Engineer: A tryptophan stands out from a strand of the target, an HPr-rel-A system PqqD family protein, and both helices of a 64-residue minibinder gather around it.

The target sequence is MSDSGEGAEILISTPAAGSLRWQQWDEVYLVYQASSAETHVFNDTTALILRCLEHGPQSLTAVRSWTETALGVEQGQLATDHFAFAVGRLEELGLVDSLEQALATQ

The starting binder is RIRRVLRRVLRRLRRRSKHPAFRHVHFDFADFDDDDDEDDDEETRRLERKLTKELLKFAEELEQ

This is the structural model for those sequences.
């Protein structure tokens, strides 16, 4: 435990778990959010991030790894900025919350 | 091709169906080609009918 510094990652979750309905064609995903009566059409990366979170809160690292597996690419191949952009889009849509345990981060 | 056809079908369903699933649809990528190519070939029309049928079934199942 020599470097227990700041590997701590934010947990993210979806408040919509259990209320989403999914339809997929190839790499295109349609997701209906019943709580808001909104329908979203996502690419595979964004959709798989959200799907991973339906299992419960996960760290960003864990979500990225699961998404890479679901996309069928090697770990590390999903560019960090593409991943962060997709998470940010989901947060803007209200489909992802940050649970930094900590305190209401931005 | 499927993204462009899906957007066309969803716009049509927004006009023709009262179901809430088609009222507020957000596309999170802009992948349209502005080309005027083969949108009306048989494969495209078949895909349109398939997507329309599946979306209507999806919407019907939401009311369960």
């Amino acid at each position: 435990m020599s470097d227990s510094g700041e590997g701590a990652e934010i947990l993210i979750s979806t408040p919509a778990a259990g209320s989403l309905r999914w339809q997929q064609w190839d790499e295109v995903y349609l997701v209906y959010q019943a709580s808001s009566a909104e329908t979203h059409v996502f690419n595979d990366t964004t959709a798989l991030i959200l799907r991973c979170l339906e299992h419960g809160p996960q760290s960003l690292t864990a979500v990225r790894s699961w998404t890479e597996t679901a996309l069928g690419v090697e770990q590390g191949q999903l560019a960090t900025d593409h991943f962060a952009f997709a998470v940010g889009r989901l947060e803007e849509l209200g489909l992802v919350d940050s649970l930094e345990q900590a305190l209401a981060t931005q | 091709r499927i993204r462009r056809v899906l957007r066309r079908v969803l716009r049509r369903l927004r006009r023709r169906s009262k179901h809430p699933a088609f009222r507020h649809v957000h596309f999170d990528f802009a992948d349209f080609d502005d080309d005027d190519d083969e949108d009306d070939d048989e494969e495209t029309r078949r895909l349109e009918r398939k997507l329309t049928k599946e979306l209507l079934k999806f919407a019907e199942e939401l009311e369960q």

How do they fit together?

Analyst: Every structure and binding effect here is computed, not measured. That tryptophan is target Trp25, surrounded by binder Ile2, Leu6, Leu51, Glu54 and Leu55. Nearby, a binder strand pairs with the target's sheet through backbone hydrogen bonds to target Thr39 and Val41. Each variant carries replacements in the binder and is compared with the parent, the best design so far.

Engineer: Strand residue Phe27 rests on target Val41, and Leu62 in the second helix meets target Arg21 and Tyr32. Is Phe27Tyr with Leu62Ile a gain in affinity?

Analyst: No, predicted affinity is unchanged. Both keep their partners, probably because the chemistry is so similar. Only improvements are carried forward, so the starting design remains the parent.

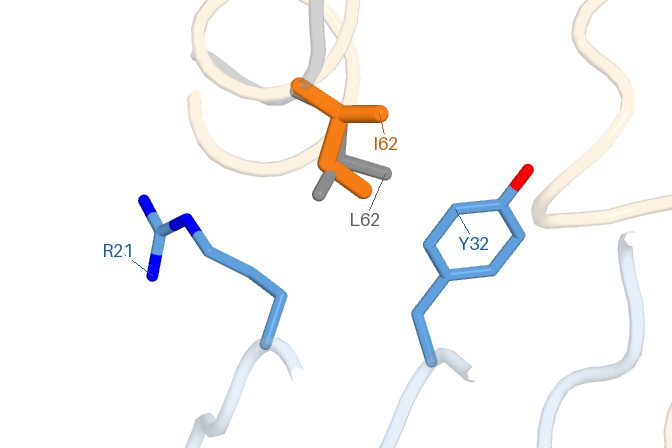
Leu62Ile beside target Arg21 and Tyr32, with the old side chain gray, the new one orange and target residues blue. These views use one predicted model apiece and draw its polar contacts as dashes; the discussion ignores those that don't recur across predictions.

Engineer: In the second helix, Lys57 has no lasting target contact and Glu61 grazes target Arg21. Suppose I claim Lys57Ala with Glu61Arg binds better. Do you agree?

Analyst: I disagree; the prediction is about equal. Arg61 hydrogen-bonds to target Gln23, but a peripheral bond competing with water may be worth little.

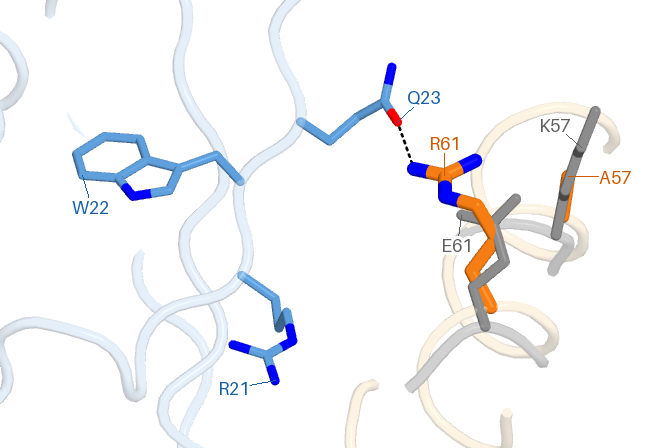
Glu61Arg and Lys57Ala with target Arg21, Trp22 and Gln23.

Engineer: Leu10 in the first helix touches target Leu30. Say whether Leu10Val raises binding when paired with Glu61Phe, near target Arg21.

Analyst: It doesn't; it lowers predicted binding. Neither new side chain holds a target contact. Valine seems too short to reach target Leu30, though the phenylalanine may share the blame.

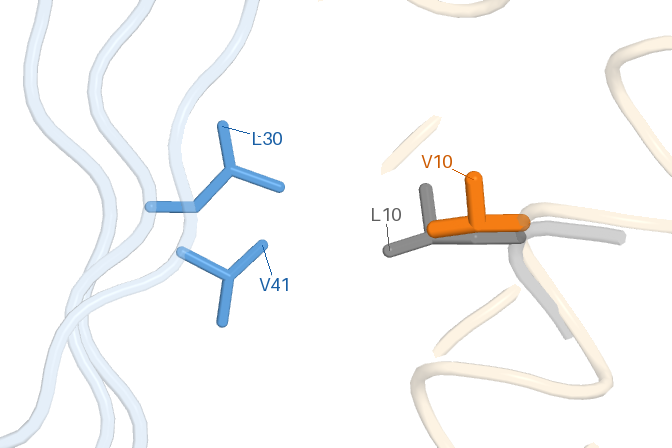
Leu10Val with target Leu30 and Val41.

Engineer: Strand residue Val25 touches target Thr39, while Glu54 in the second helix lies against target Trp25 and hydrogen-bonds to it. What happens with Val25Leu and Glu54Arg?

Analyst: Modelled binding gets weaker. Both still touch their partners, but the hydrogen bond disappears, and binder Phe29 loses target Asn43. Arginine cannot accept a bond from the tryptophan's ring NH, which plausibly contributes.

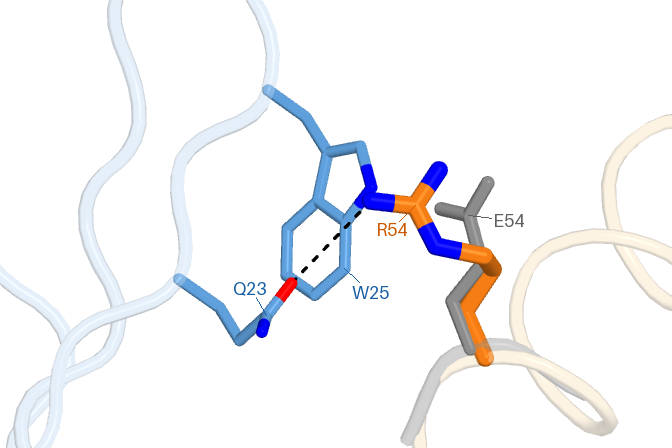
Glu54Arg with target Gln23 and Trp25.

Engineer: Loop residue Asp37 has no regular partner on the target. Does Asp37Glu, with Glu61Arg near target Arg21, make a weaker binder?

Analyst: No, computed binding is unchanged. Neither new residue settles against the target. Arg61's earlier bond to target Gln23 does not recur, suggesting it is unreliable.

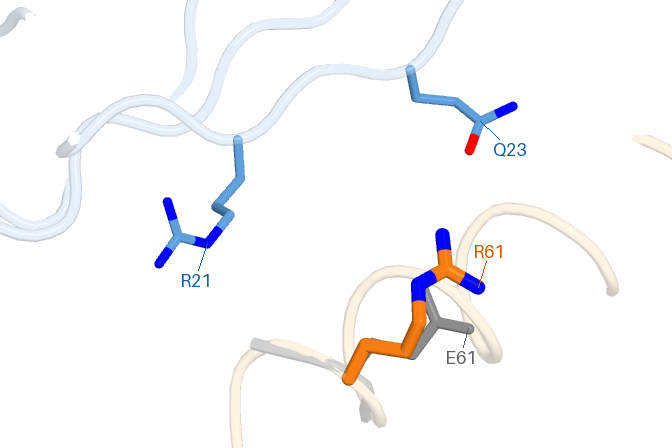
Glu61Arg with target Arg21 and Gln23.

Engineer: Ile2 in the first helix touches target Trp25. Loop residue Asp28 bonds to the backbone of target Val41, touches target Phe42 and forms a salt bridge with target Arg89. Is Ile2Leu with Asp28Glu a gain in affinity?

Analyst: Yes, predicted affinity improves, and this becomes the parent. The old contacts persist, while Leu2 adds target Asp26 and Val28, and the longer Glu28 reaches target Leu93. Broader packing probably helps, but either replacement could be responsible.

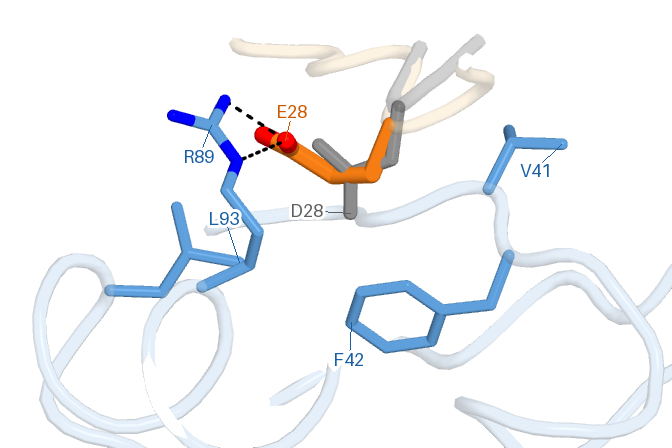
Asp28Glu with target Val41, Phe42, Arg89 and Leu93.

Engineer: Strand residue His26 lies against target Glu38 and His40, hydrogen-bonding to the former. My claim is that His26Thr, with Glu54Ile at the bond to target Trp25, binds better. Agree or disagree?

Analyst: Disagree; it is predicted to bind worse. Thr26 keeps only the backbone pairing. Ile54 touches target Gln23 and Trp25 without a hydrogen bond, and binder Leu2 loses target Asp26. Losses at either replaced position could explain the drop.

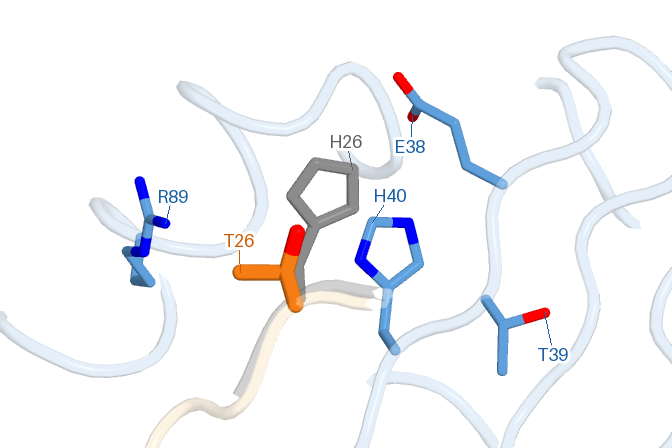
His26Thr with target Glu38, Thr39 and His40.

Engineer: Glu28 pairs with target Arg89, and Leu62 meets target Arg21 and Tyr32. Say whether Glu28Gln with Leu62Ile raises binding.

Analyst: It doesn't; predicted binding is flat. Both preserve the packing, and Gln28 trades the salt bridge for a hydrogen bond to the same arginine. The charge appears dispensable.

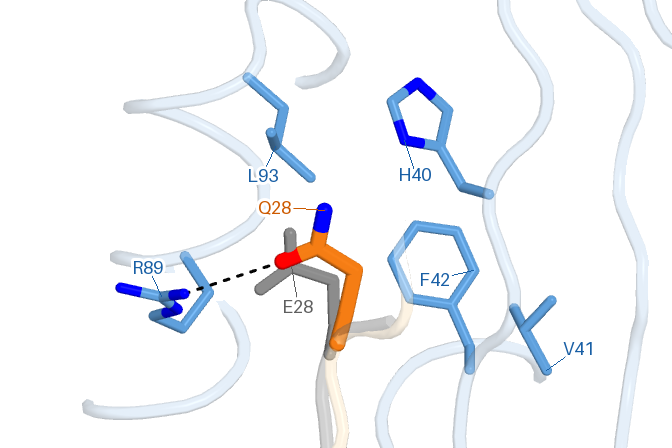
Glu28Gln with target Phe42, Arg89 and Leu93.

Engineer: Loop residue Phe29 covers target Val41, Phe42 and Asn43, while Glu61 skims target Arg21. What happens if we go with Phe29Leu and Glu61Leu?

Analyst: Very little, by prediction. Leu29 keeps those partners and adds target Val28, while Leu61 finds no stable contact. Position 29 apparently works without an aromatic ring.

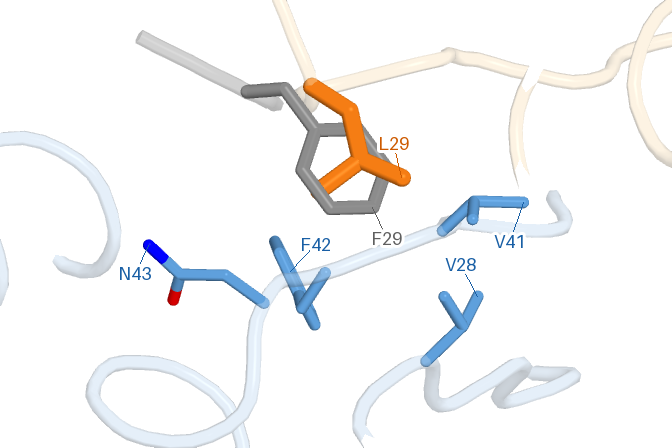
Phe29Leu with target Val28, Val41, Phe42 and Asn43.

Engineer: Does Phe29Trp on that same patch, with Glu54Leu at the bond to target Trp25, weaken the binder?

Analyst: Yes, it is modelled as weaker. Trp29 gains target Val28 but loses target Asn43, and binder Leu2 loses target Asp26. Leu54 touches the target tryptophan without bonding to it. Arginine, isoleucine and leucine at 54 all point to that bond's value, though each comes with another replacement.

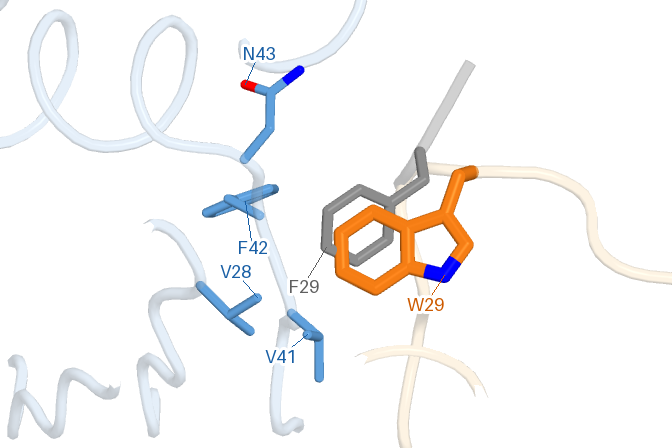
Phe29Trp with target Val28, Val41, Phe42 and Asn43.

Engineer: Loop residue Ala21 touches target Tyr32, and its backbone bonds to target Thr39. Is Ala21Leu, with Glu54Asp beside target Trp25, a gain in affinity?

Analyst: Yes, computed affinity improves, and both replacements join the parent. Leu21 keeps those contacts and also rests against target Thr39, while Asp54 retains both packing and hydrogen bond with target Trp25. Leucine may fill spare room, but its effect cannot be separated from that of the shorter acid.

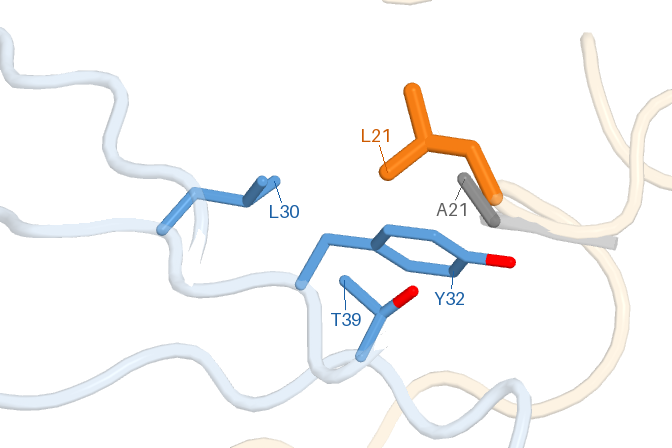
Ala21Leu with target Leu30, Tyr32 and Thr39.

Engineer: Phe58 in the second helix nestles among target Arg21, Trp22, Gln23, Leu30 and Tyr32, and Glu61 brushes that arginine. I claim Phe58Glu with Glu61Trp binds better. Do you agree?

Analyst: I disagree; predicted binding is worse. Glu58 makes only a salt bridge to target Arg21, Trp61 leans on the same residue, and binder Leu21 loses its packing against target Thr39. The new contacts apparently cannot replace a well-enclosed ring.

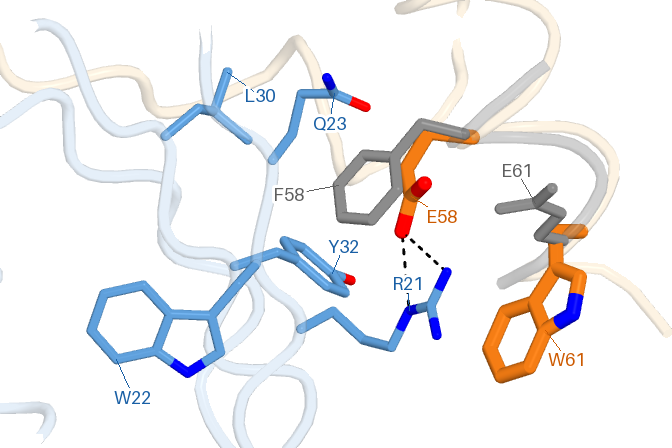
Phe58Glu and Glu61Trp with target Arg21, Leu30 and Tyr32.

Engineer: On the strand, His24 pairs with the backbone of target Thr39, and Phe27 touches target Val41. Say whether His24Asn with Phe27Tyr raises binding.

Analyst: It doesn't; modelled binding is flat. Both contacts survive, as suits a backbone bond and a conserved ring. Binder His26 loses its bond to target Glu38, and binder Glu28 swaps target Arg89 and Leu93 for target Asn43 and Thr46, perhaps an even trade.

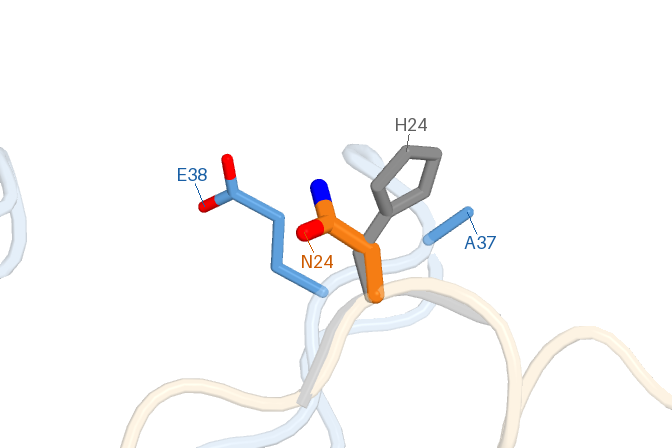
His24Asn with target Ala37 and Glu38.

Engineer: His26 pairs with the backbones of target Thr39 and Val41, and Phe27 covers that valine. What happens with His26Trp and Phe27Arg?

Analyst: Predicted binding gets weaker. Trp26 touches target Glu38, His40 and Leu93, but Arg27 has no firm contact. Binder positions 26 and 28 lose their backbone bonds to target Val41, so the likely cost is a partly unzipped strand.

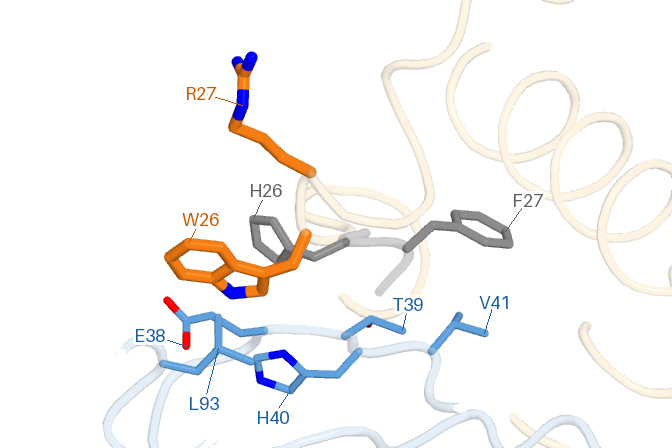
His26Trp and Phe27Arg with target Glu38, His40, Val41 and Leu93.

Engineer: Asp54 bonds to target Trp25, and Phe58 fills the patch around target Leu30 and Tyr32. Does Asp54Leu with Phe58Asp make a weaker binder?

Analyst: Yes, far weaker by prediction. No reliable bound arrangement emerges, so the new contacts are unknown. Removing both the hydrogen-bond acceptor and the ring plausibly unmoors the second helix.

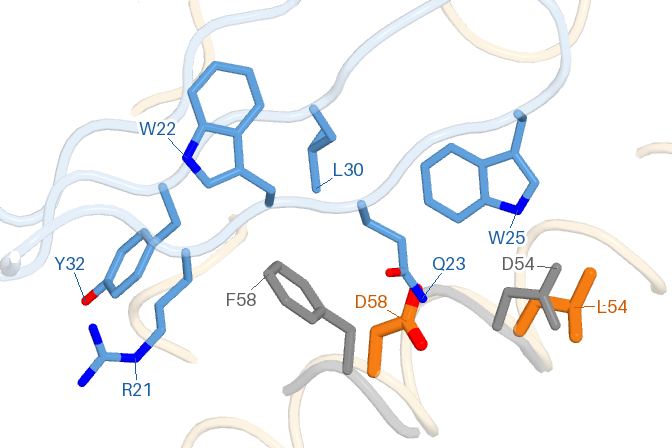
Phe58Asp and Asp54Leu with target Trp25, Leu30 and Tyr32.

Engineer: His24 pairs with target Thr39, and Glu28 reaches target Arg89 and Leu93. Is His24Asn with Glu28Asp a gain in affinity?

Analyst: No, expected affinity is unchanged. The backbone bonds and salt bridge remain. Asp28 falls short of target Leu93 and binder His26 loses its bond to target Glu38, so neither contact seems essential.

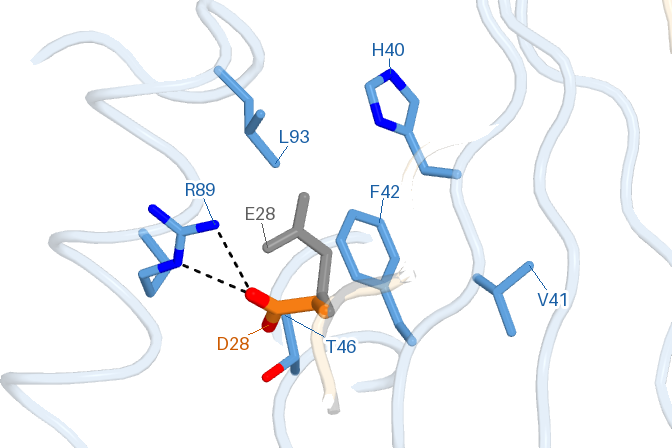
Glu28Asp with target Val41, Phe42, Arg89 and Leu93.

Engineer: Now pair Glu28Asp with Asp37Glu, at the loop position lacking a target partner. I claim this binds better. Agree or disagree?

Analyst: Disagree; it is computed to be about equal. Asp28 again loses target Leu93, while binder His26 shifts from target Glu38 and His40 to target Arg89 and Leu93. Tolerance of aspartate hints that Ile2Leu drives the earlier gain, although no variant isolates it.

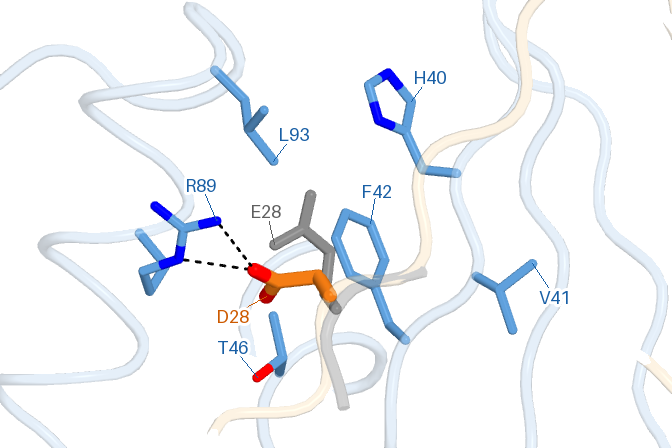
Glu28Asp with target His40, Arg89 and Leu93.

Engineer: Loop residue Arg23 makes no persistent target contact, while Glu28 bridges to target Arg89. Say whether Arg23Lys with Glu28Ser raises binding.

Analyst: It doesn't; predicted binding stays level. Lys23 is also unengaged. Ser28 gives up target Arg89 and Leu93 but keeps target Phe42 and the backbone bond to target Val41, which are probably what matter here.

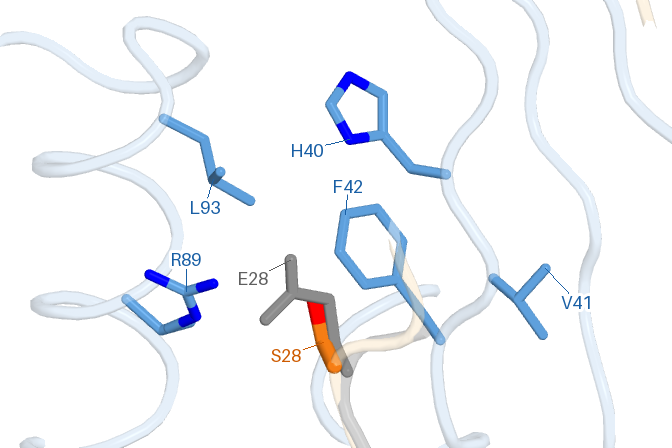
Glu28Ser with target Val41, Phe42, Arg89 and Leu93.

Engineer: Val25 rests on target Thr39, and Phe29 in this parent covers target Val28, Val41, Phe42 and Asn43. What happens with Val25Asp and Phe29Trp?

Analyst: Modelled binding gets far weaker. Trp29 keeps those partners, but Asp25 bonds to the backbone of target Thr39 in place of binder His24 and sits against target Glu38. Distorted pairing and neighboring negative charges are likely causes, though Trp29 appears in another weaker variant and may contribute.

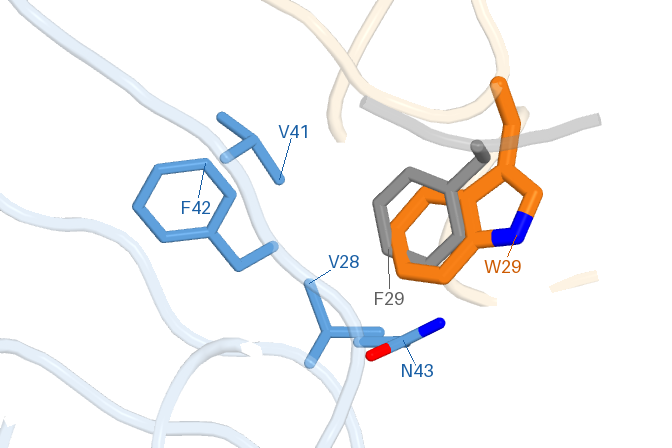
Phe29Trp with target Val28, Val41, Phe42 and Asn43.

Engineer: Which design comes out best overall?

Analyst: The one carrying Ile2Leu, Ala21Leu, Asp28Glu and Glu54Asp. It is predicted to bind better than the start, and its interface is modelled with confidence.

Its sequence is RLRRVLRRVLRRLRRRSKHPLFRHVHFEFADFDDDDDEDDDEETRRLERKLTKDLLKFAEELEQ

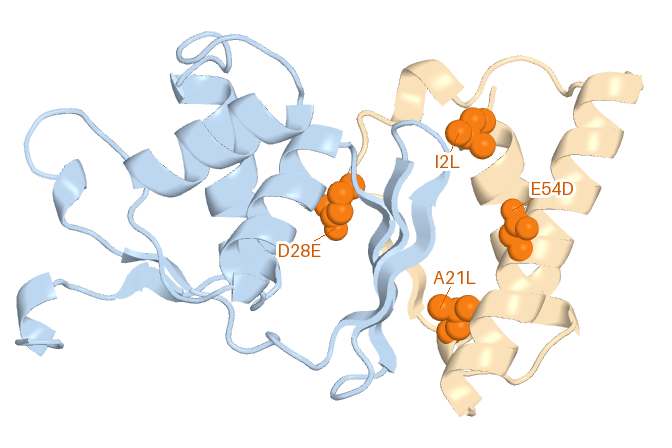
The final complex, with the target pale blue, the binder pale orange and side chains that differ from the start as orange spheres.

Engineer: What does this target want from a binder?

Analyst: The predictions favor hydrophobic cover for target Trp25 from binder leucines 2, 6, 51 and 55, plus a hydrogen-bond acceptor, aspartate or glutamate, at binder position 54. Around target Leu30 and Tyr32, they favor binder Phe58 supported by Leu10 and Leu21, with leucine or isoleucine at 62.

They also favor intact backbone pairing from binder positions 24, 26 and 28 to target Thr39 and Val41. That stretch of the binder does best with valine at 25, histidine at 26, phenylalanine or tyrosine at 27, and phenylalanine or leucine at 29. The side chains at 24 and 28 are more forgiving, and changes at 23, 37, 57 and 61 show no predicted benefit.

Because the replacements come in pairs, each preference is an inference. Still, the predictions argue against shortening binder Leu10, losing the acceptor at 54, putting tryptophan at 26 or 29, and placing charges at the hydrophobic positions 25, 27 and 58.